# A nanobody against a Frankia RelE family toxin

The surface this nanobody covers runs from the target's N-terminal end, along its first strand, and across a pair of helices to the loop beyond them. It is largely hydrophobic, with charged residues at its margins. The target is a type II toxin-antitoxin system RelE family toxin from an unclassified Frankia, and the sequence may be one domain of it.

Target sequence: MKYTFRWRERAVRQLRAIPQPTALALLRALSLLGDDPRRPGSQVKKLAGHEDRYRLRVGDHRLLYEMDDGVLVVLAVGVGHRREVYCGM

Starting nanobody: QVQLVESGGALVQPGGSLRLSCAASGFSSGFILERWYRQAPGKEREWVAGMTDIIDYTSYEDSVKGRFTISRDDARNTVYLQMNSLKPEDTAVYYCNVLNYRDYWGQGTQVTVSS

Modelled complex:
Amino acid sequence: MKYTFRWRERAVRQLRAIPQPTALALLRALSLLGDDPRRPGSQVKKLAGHEDRYRLRVGDHRLLYEMDDGVLVVLAVGVGHRREVYCGM
Amino acid sequence: QVQLVESGGALVQPGGSLRLSCAASGFSSGFILERWYRQAPGKEREWVAGMTDIIDYTSYEDSVKGRFTISRDDARNTVYLQMNSLKPEDTAVYYCNVLNYRDYWGQGTQVTVSS
Repeated sequence: MKYTFRWRERAVRQLRAIPQPTALALLRALSLLGDDPRRPGSQVKKLAGHEDRYRLRVGDHRLLYEMDDGVLVVLAVGVGHRREVYCGM
Repeated sequence: QVQLVESGGALVQPGGSLRLSCAASGFSSGFILERWYRQAPGKEREWVAGMTDIIDYTSYEDSVKGRFTISRDDARNTVYLQMNSLKPEDTAVYYCNVLNYRDYWGQGTQVTVSS
């Protein structure tokens, strides 16, 4: 399917706050989702309790995104070692 | 329809400058990667420069560092390549590439550096 990317302001700030090589790896992984951003895989997991929300994992870092009417909305970027990275989201 | 149109290619003398443009249409903003490639006669297409504005990142192939600058005008949805101190070895067709969920390519613009 065709879709575009939108970034929540917080997600942009979080991406800019991590090391540049890691940020580039997350961006590349995001681009590699291809035609089906919902497809499960080793890096992609659908999150329970949410409509159309997913986590993309690269190393110790994770990117939270949601599909919204042909738009992939990046909600947050963080370190995946603590559960509170996702709590309150 | 996604479309990339390059322009600005010309014949210039060694040491000269050119600015290439790549106008994008048919999709909204939010590109992940914007890149320039070039292909000289009889050679494989090679990467020249890349950027993403989301993290203020640019990168360049070693032979063009300090001479070429990639940039973007969000209002015009256009990517630029400023080429200074041009050399005969920069002679090539230059291609714009945009990566979002797929690769998109322009048709190319010819740059010729010759005395």

Every structure and every effect on binding described here comes from computation, not experiment. Residues are numbered sequentially along each chain, not by an antibody scheme. All mutations are in the nanobody, and each mutant is made from, and compared with, the best design so far.

## 1. L99F and Y101V

In CDR3, L99 rests against target S31, while Y101 lies against target K2, Y3 and G34. What happens if the first gains a ring and the second loses one?

The mutant ranks far lower and is set aside. It cannot be placed reliably on the target. Valine probably covers much less of the tyrosine's patch, and phenylalanine may crowd target S31, but their effects cannot be separated here.

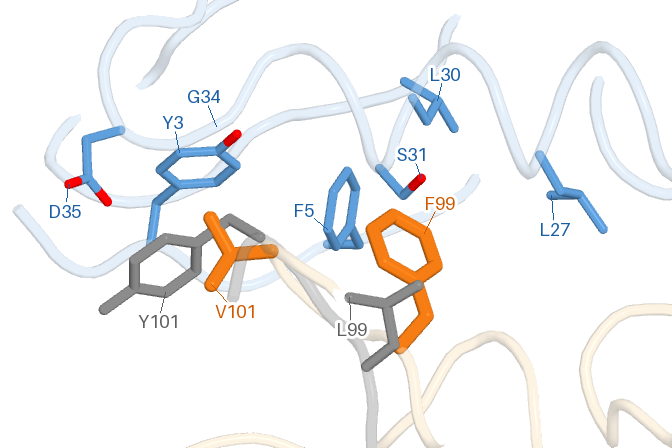
Y101V and L99F near target Y3, F5, S31 and G34, with old side chains in gray, new ones in orange and target residues in blue. Only one of the repeated predictions is pictured each time, with dashes for its possible hydrogen bonds; only those that persist from model to model count as bonds in the text.

## 2. F31I and I55L

F31 in CDR1 has no lasting contact with the target, whereas I55 in CDR2 packs against target L15, R16 and L24. How do two swaps between hydrophobic residues fare?

Predicted affinity decreases sharply, and neither is kept. No dependable binding mode emerges. The helix surface may need isoleucine's particular branching, or F31 may support its own loop; either mutation could be responsible.

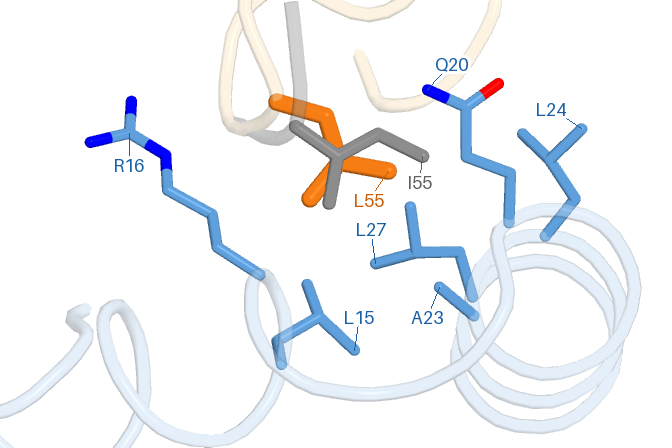
I55L beside target L15, R16 and L24.

## 3. L99M

Can flexible methionine stand in for the CDR3 leucine that touches target S31?

The mutation is predicted to weaken binding, so leucine stays. The mutant's placement is uncertain, leaving no contacts to inspect. One possibility is that the longer, unbranched chain fits this spot less well than a compact one.

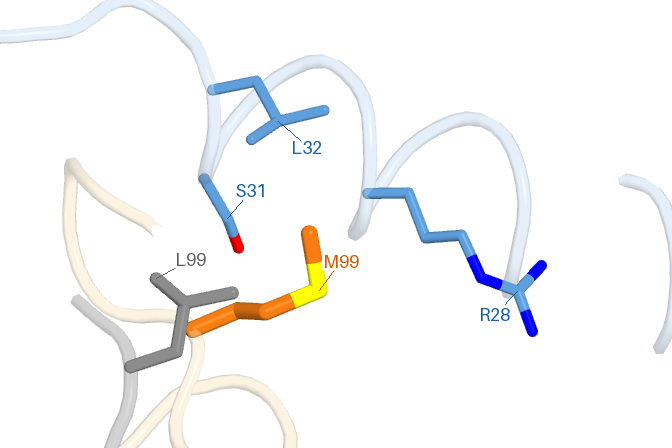
L99M near target R28, S31 and L32.

## 4. G30S

G30 in CDR1 only grazes target F5. What does a small polar side chain do here?

It is predicted to be neutral and is not adopted. Serine also just grazes target F5, so it seems to add little. Elsewhere, the salt bridge from nanobody R102 to target D35 disappears, a hint that this bridge may be dispensable.

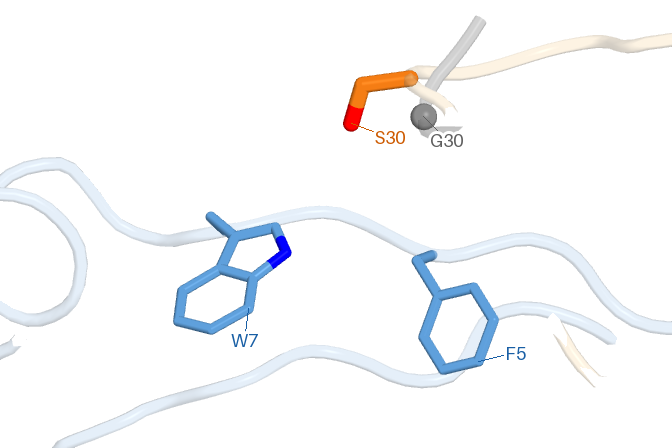
G30S near target F5 and W7.

## 5. I54Q

I54 in CDR2 packs against target W7 and L15 and makes a backbone hydrogen bond with target R16. What follows if it becomes polar glutamine?

The mutant ranks about level, and isoleucine stays. The nanobody shifts, however, leaving Q54 only brushing target F5. Nanobody I32 loses target L27 and L30, and I55 trades target L15 for W7, while nanobody L33 and W47 pick up target L27 and L24, respectively. The new packing probably offsets the losses, so glutamine need not suit the original site.

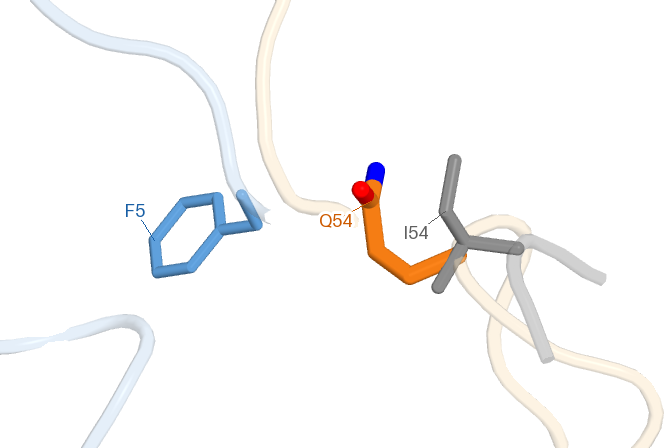
I54Q and target F5, with the old binder laid onto the new pose.

## 6. Y101P

Y101 spans target K2, Y3 and G34. How does proline's small, rigid ring compare?

Predicted affinity falls, and the mutation is dropped. The model finds no convincing placement. Proline lacks tyrosine's reach and constrains the backbone, and either property could unsettle CDR3.

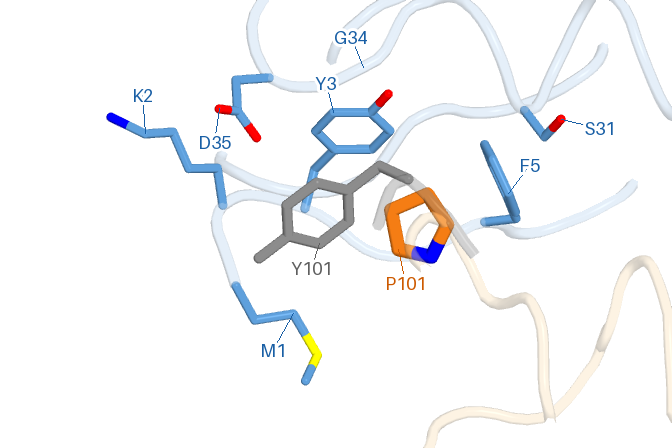
Y101P near target K2, Y3, F5 and G34.

## 7. G30L

G30 sits at the fringe of target F5. Does a sizeable hydrophobic side chain make a difference?

Predicted affinity is essentially unchanged, so glycine remains. Leucine skims target F5 and W7 without settling against either. Nearby aromatic rings apparently offer little unless the side chain can pack closely on them.

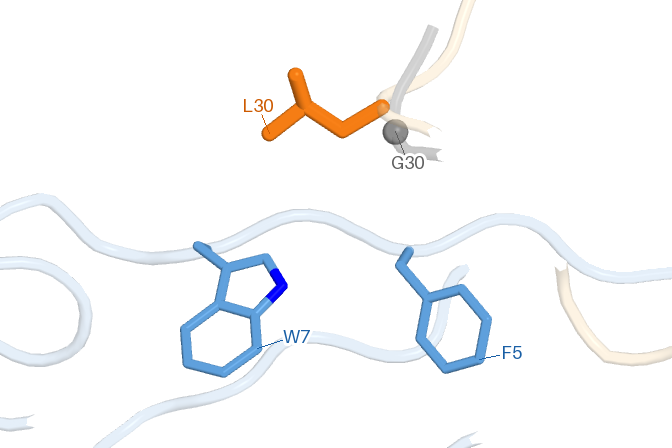
G30L near target F5 and W7.

## 8. I54V

Valine keeps isoleucine's branching but is one carbon smaller. How does it fare where I54 meets target W7, L15 and R16?

This mutation is predicted to be deleterious and is discarded. No reliable pose results. Valine may be too short to fill the space between target W7 and L15, although that would not explain why glutamine finds an alternative arrangement and valine does not.

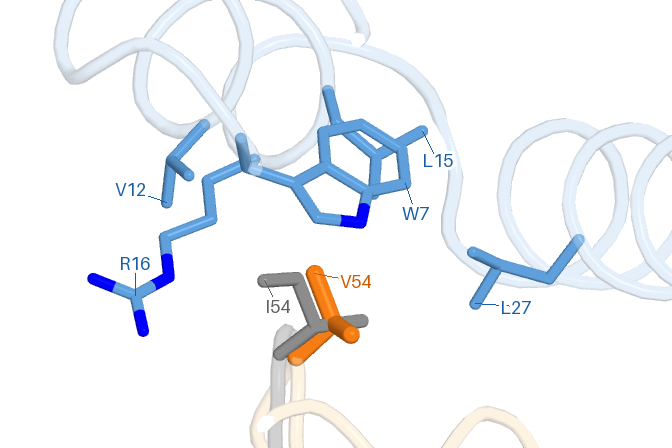
I54V among target W7, V12, L15 and R16.

## 9. S28T and R102L

S28 in CDR1 lightly touches target T4, and R102 in CDR3 forms the salt bridge with target D35. What comes of enlarging the serine and removing the charge?

The pair ranks lower and is not carried forward. Its position on the target is unresolved. Leucine cannot pair with aspartate, which is a plausible cost, but G30S loses that bridge without a penalty and S28T may contribute too.

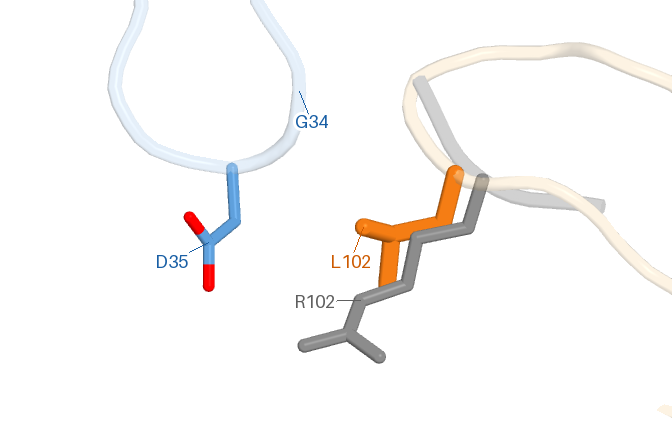
R102L near target G34 and D35.

## 10. S28R

What if S28, just within reach of target T4, becomes a long, charged arginine?

The ranking hardly moves, and serine is retained. Arginine makes no persistent contact with the target. It probably stays in solvent, where a charge is easily accommodated but adds little.

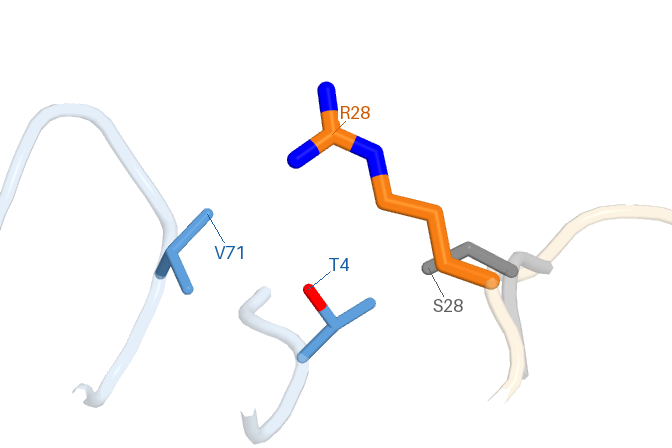
S28R with target T4 and V71.

## 11. T52V and I54L

In CDR2, T52 contacts target L27, and I54 sits against target W7 and L15. What is the effect of replacing a hydroxyl with a methyl at one site and moving a branch at the other?

Together they are predicted to strengthen binding, and this mutant becomes the best design so far. V52 now packs against target L24. L54 keeps the contacts with target W7 and L15 and the backbone hydrogen bond with target R16. Valine may suit the leucine-rich helix better than polar threonine, and leucine may fit its site more comfortably, but neither mutation can take the credit alone.

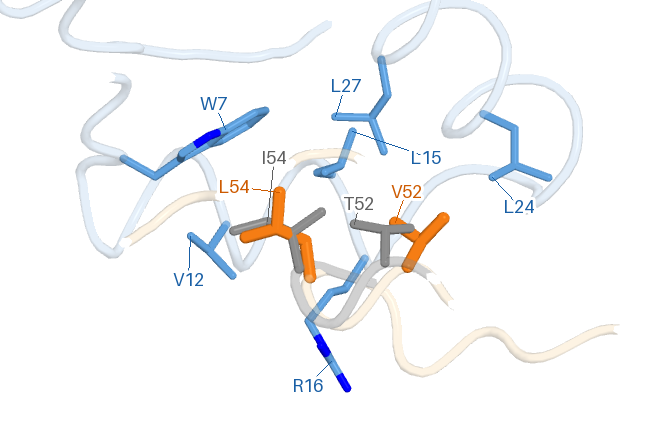
I54L and T52V with target W7, L15, R16, L24 and L27.

## 12. G30R and D56E

G30 grazes target F5, and D56 in CDR2 grazes target R16. How do an added positive charge and a longer acid play out?

The combination is predicted to be neutral and is left behind. E56 packs against target R16, but R30 brings a like charge near that same arginine, and nanobody L54 loses contact with target L15. Gains and losses may cancel, or all may be minor.

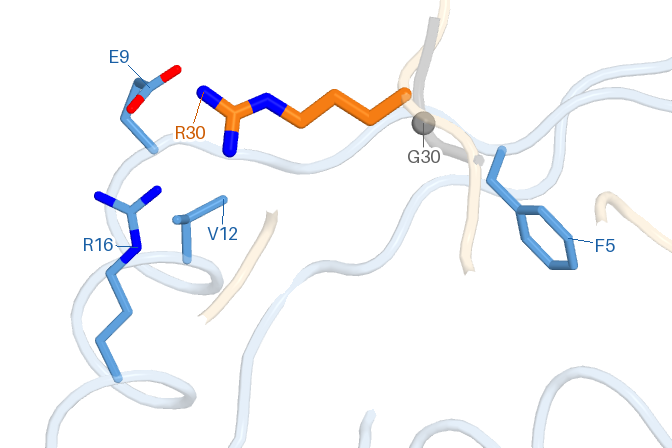
G30R near target F5, E9, V12 and R16.

## 13. D56R

D56 lies at the edge of target R16. What does reversing its charge do?

Predicted affinity increases, and D56R joins T52V and I54L in the best design so far. R56 sits close to target R16, a pairing that would ordinarily be repulsive. The contacts do not explain the gain.

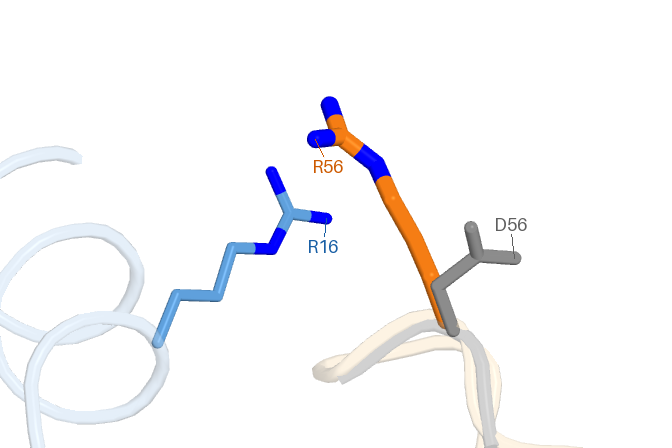
D56R beside target R16.

## 14. D53F and Y101L

D53 in CDR2 makes only glancing contact with target R16, while Y101 covers target K2, Y3 and G34. How does the design respond to hydrophobic replacements at both?

It ranks much lower, and both mutations are rejected. The mutant has no well-defined pose. Leucine lacks tyrosine's flat ring and hydroxyl, which fits the earlier results at 101, though D53F could also disturb CDR2.

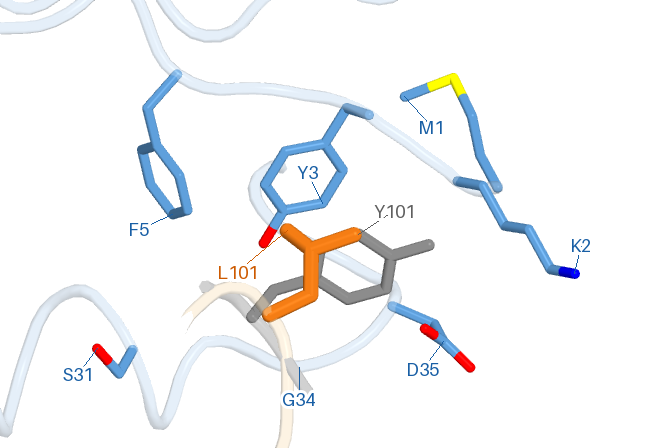
Y101L near target K2, Y3, F5 and G34.

## 15. Y101E

Y101 touches target K2, along with Y3 and G34. How does glutamate fare beside that lysine?

The mutation is predicted to weaken binding greatly, so tyrosine stays. The model cannot settle on a placement. Any attraction to the lysine seems unable to replace the ring's packing, and nearby target D35 may repel the acid. With Y101P, this is direct evidence that position 101 matters to the prediction.

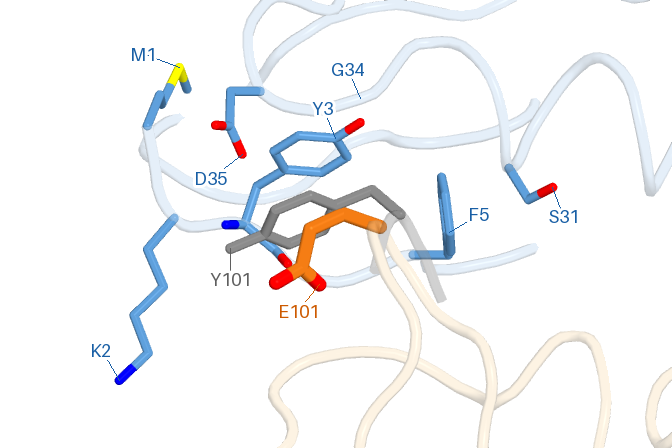
Y101E near target K2, Y3, G34 and D35, with the mutant laid onto the earlier design's pose.

## 16. L33F

L33 in CDR1 makes no consistent contact with the target in the best design so far. What does phenylalanine do in its place?

The mutant ranks higher and becomes the best design so far. F33 packs against target L27 and R28, and nanobody I55 gains a backbone hydrogen bond with target Q20. The larger ring probably bridges a gap to the helix, where a leucine and the nonpolar stem of an arginine offer a suitable surface.

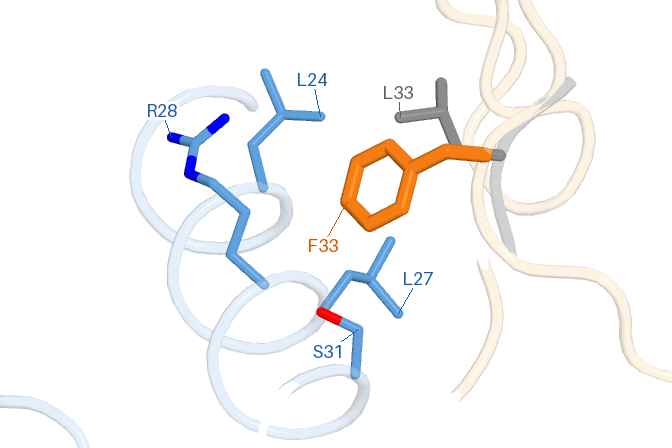
L33F beside target L24, L27, R28 and S31.

## 17. V52S and L54F

V52 rests on target L24, and L54 on target W7 and L15. What if the first becomes smaller and polar while the second becomes aromatic?

Predicted affinity drops steeply, so V52 and L54 remain. No trustworthy pose is found. Serine may give up hydrophobic packing and phenylalanine may overfill its site, but their shares of the loss are unknown.

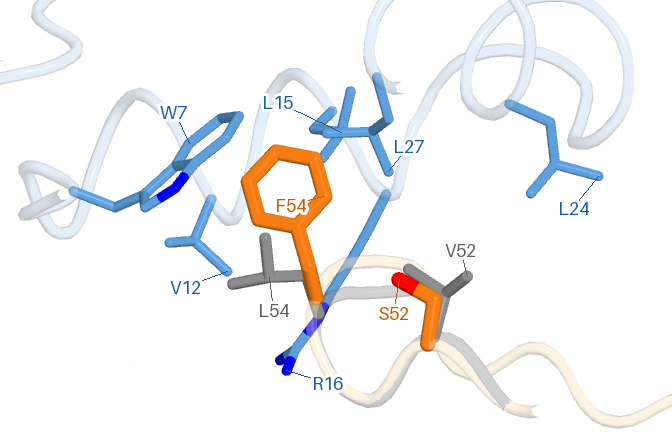
L54F and V52S near target W7, L15, L24 and L27, with the mutant laid onto the earlier design's pose.

## 18. L99N

L99 packs against target S31. How does asparagine, similar in shape but polar, compare?

The mutation is predicted to be neutral and is not taken up. N99 touches target S31 only lightly. Since methionine ranks lower, a compact shape may matter more here than hydrophobicity.

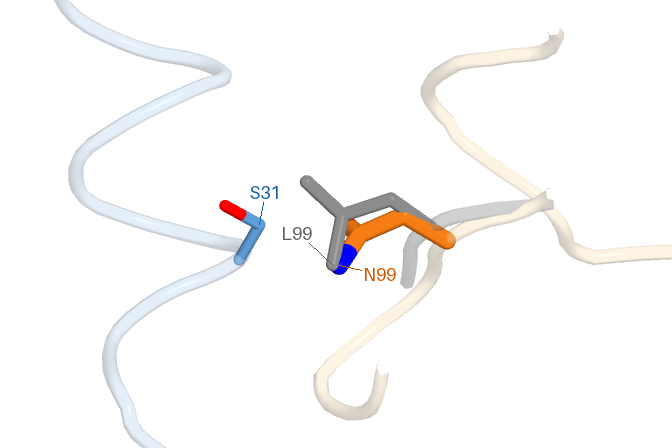
L99N beside target S31.

## The resulting design

The best design overall is mutant 16, which carries L33F, T52V, I54L and D56R. It ranks far higher than the starting nanobody, and its predicted interface is of moderate confidence.

Final sequence: QVQLVESGGALVQPGGSLRLSCAASGFSSGFIFERWYRQAPGKEREWVAGMVDLIRYTSYEDSVKGRFTISRDDARNTVYLQMNSLKPEDTAVYYCNVLNYRDYWGQGTQVTVSS

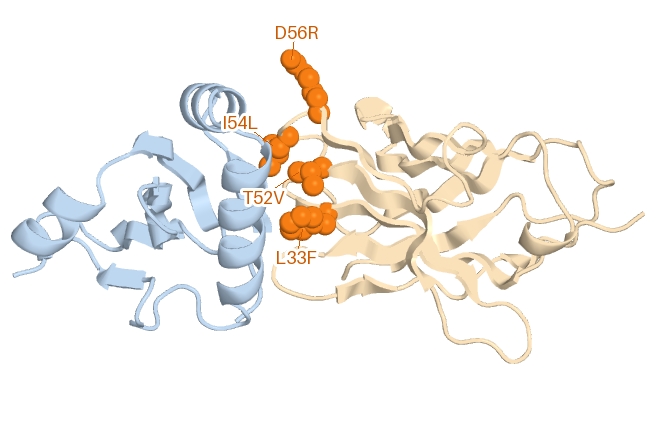
The final complex, with the target in pale blue, the nanobody in pale orange and side chains that differ from the start as orange spheres.

## What this target wants from a binder

The predictions favor closely fitted hydrophobic side chains over the target's helices. In CDR1, I32 covers target F5, L27, L30 and S31, and an aromatic ring at 33 reaches target L27 and R28. In CDR2, V52, I55 and Y57 gather around target L24, while L54 meets target W7 and L15. Backbone hydrogen bonds with target R16 and Q20 accompany this packing. The medium-sized aliphatic pair V52 and L54 is favored, though only as a pair, and I32 and Y57 are never varied.

At the target's N-terminal end, the predictions favor tyrosine at nanobody position 101. In the final model it packs against target K2, Y3, F5 and G34 and hydrogen-bonds to the backbone of target Y3. Nanobody N100 and S29 also engage target F5, by packing and by a hydrogen bond to its backbone, respectively.

Around the rim, nanobody positions 28 and 30 appear tolerant, and 99 accepts compact leucine or asparagine. Arginine is favored over aspartate at 56 for no evident reason, and R102 is worth keeping opposite target D35, on weaker evidence. The predictions argue against replacing Y101, shortening 54 to valine or putting methionine at 99, and against the combinations F31I with I55L and V52S with L54F.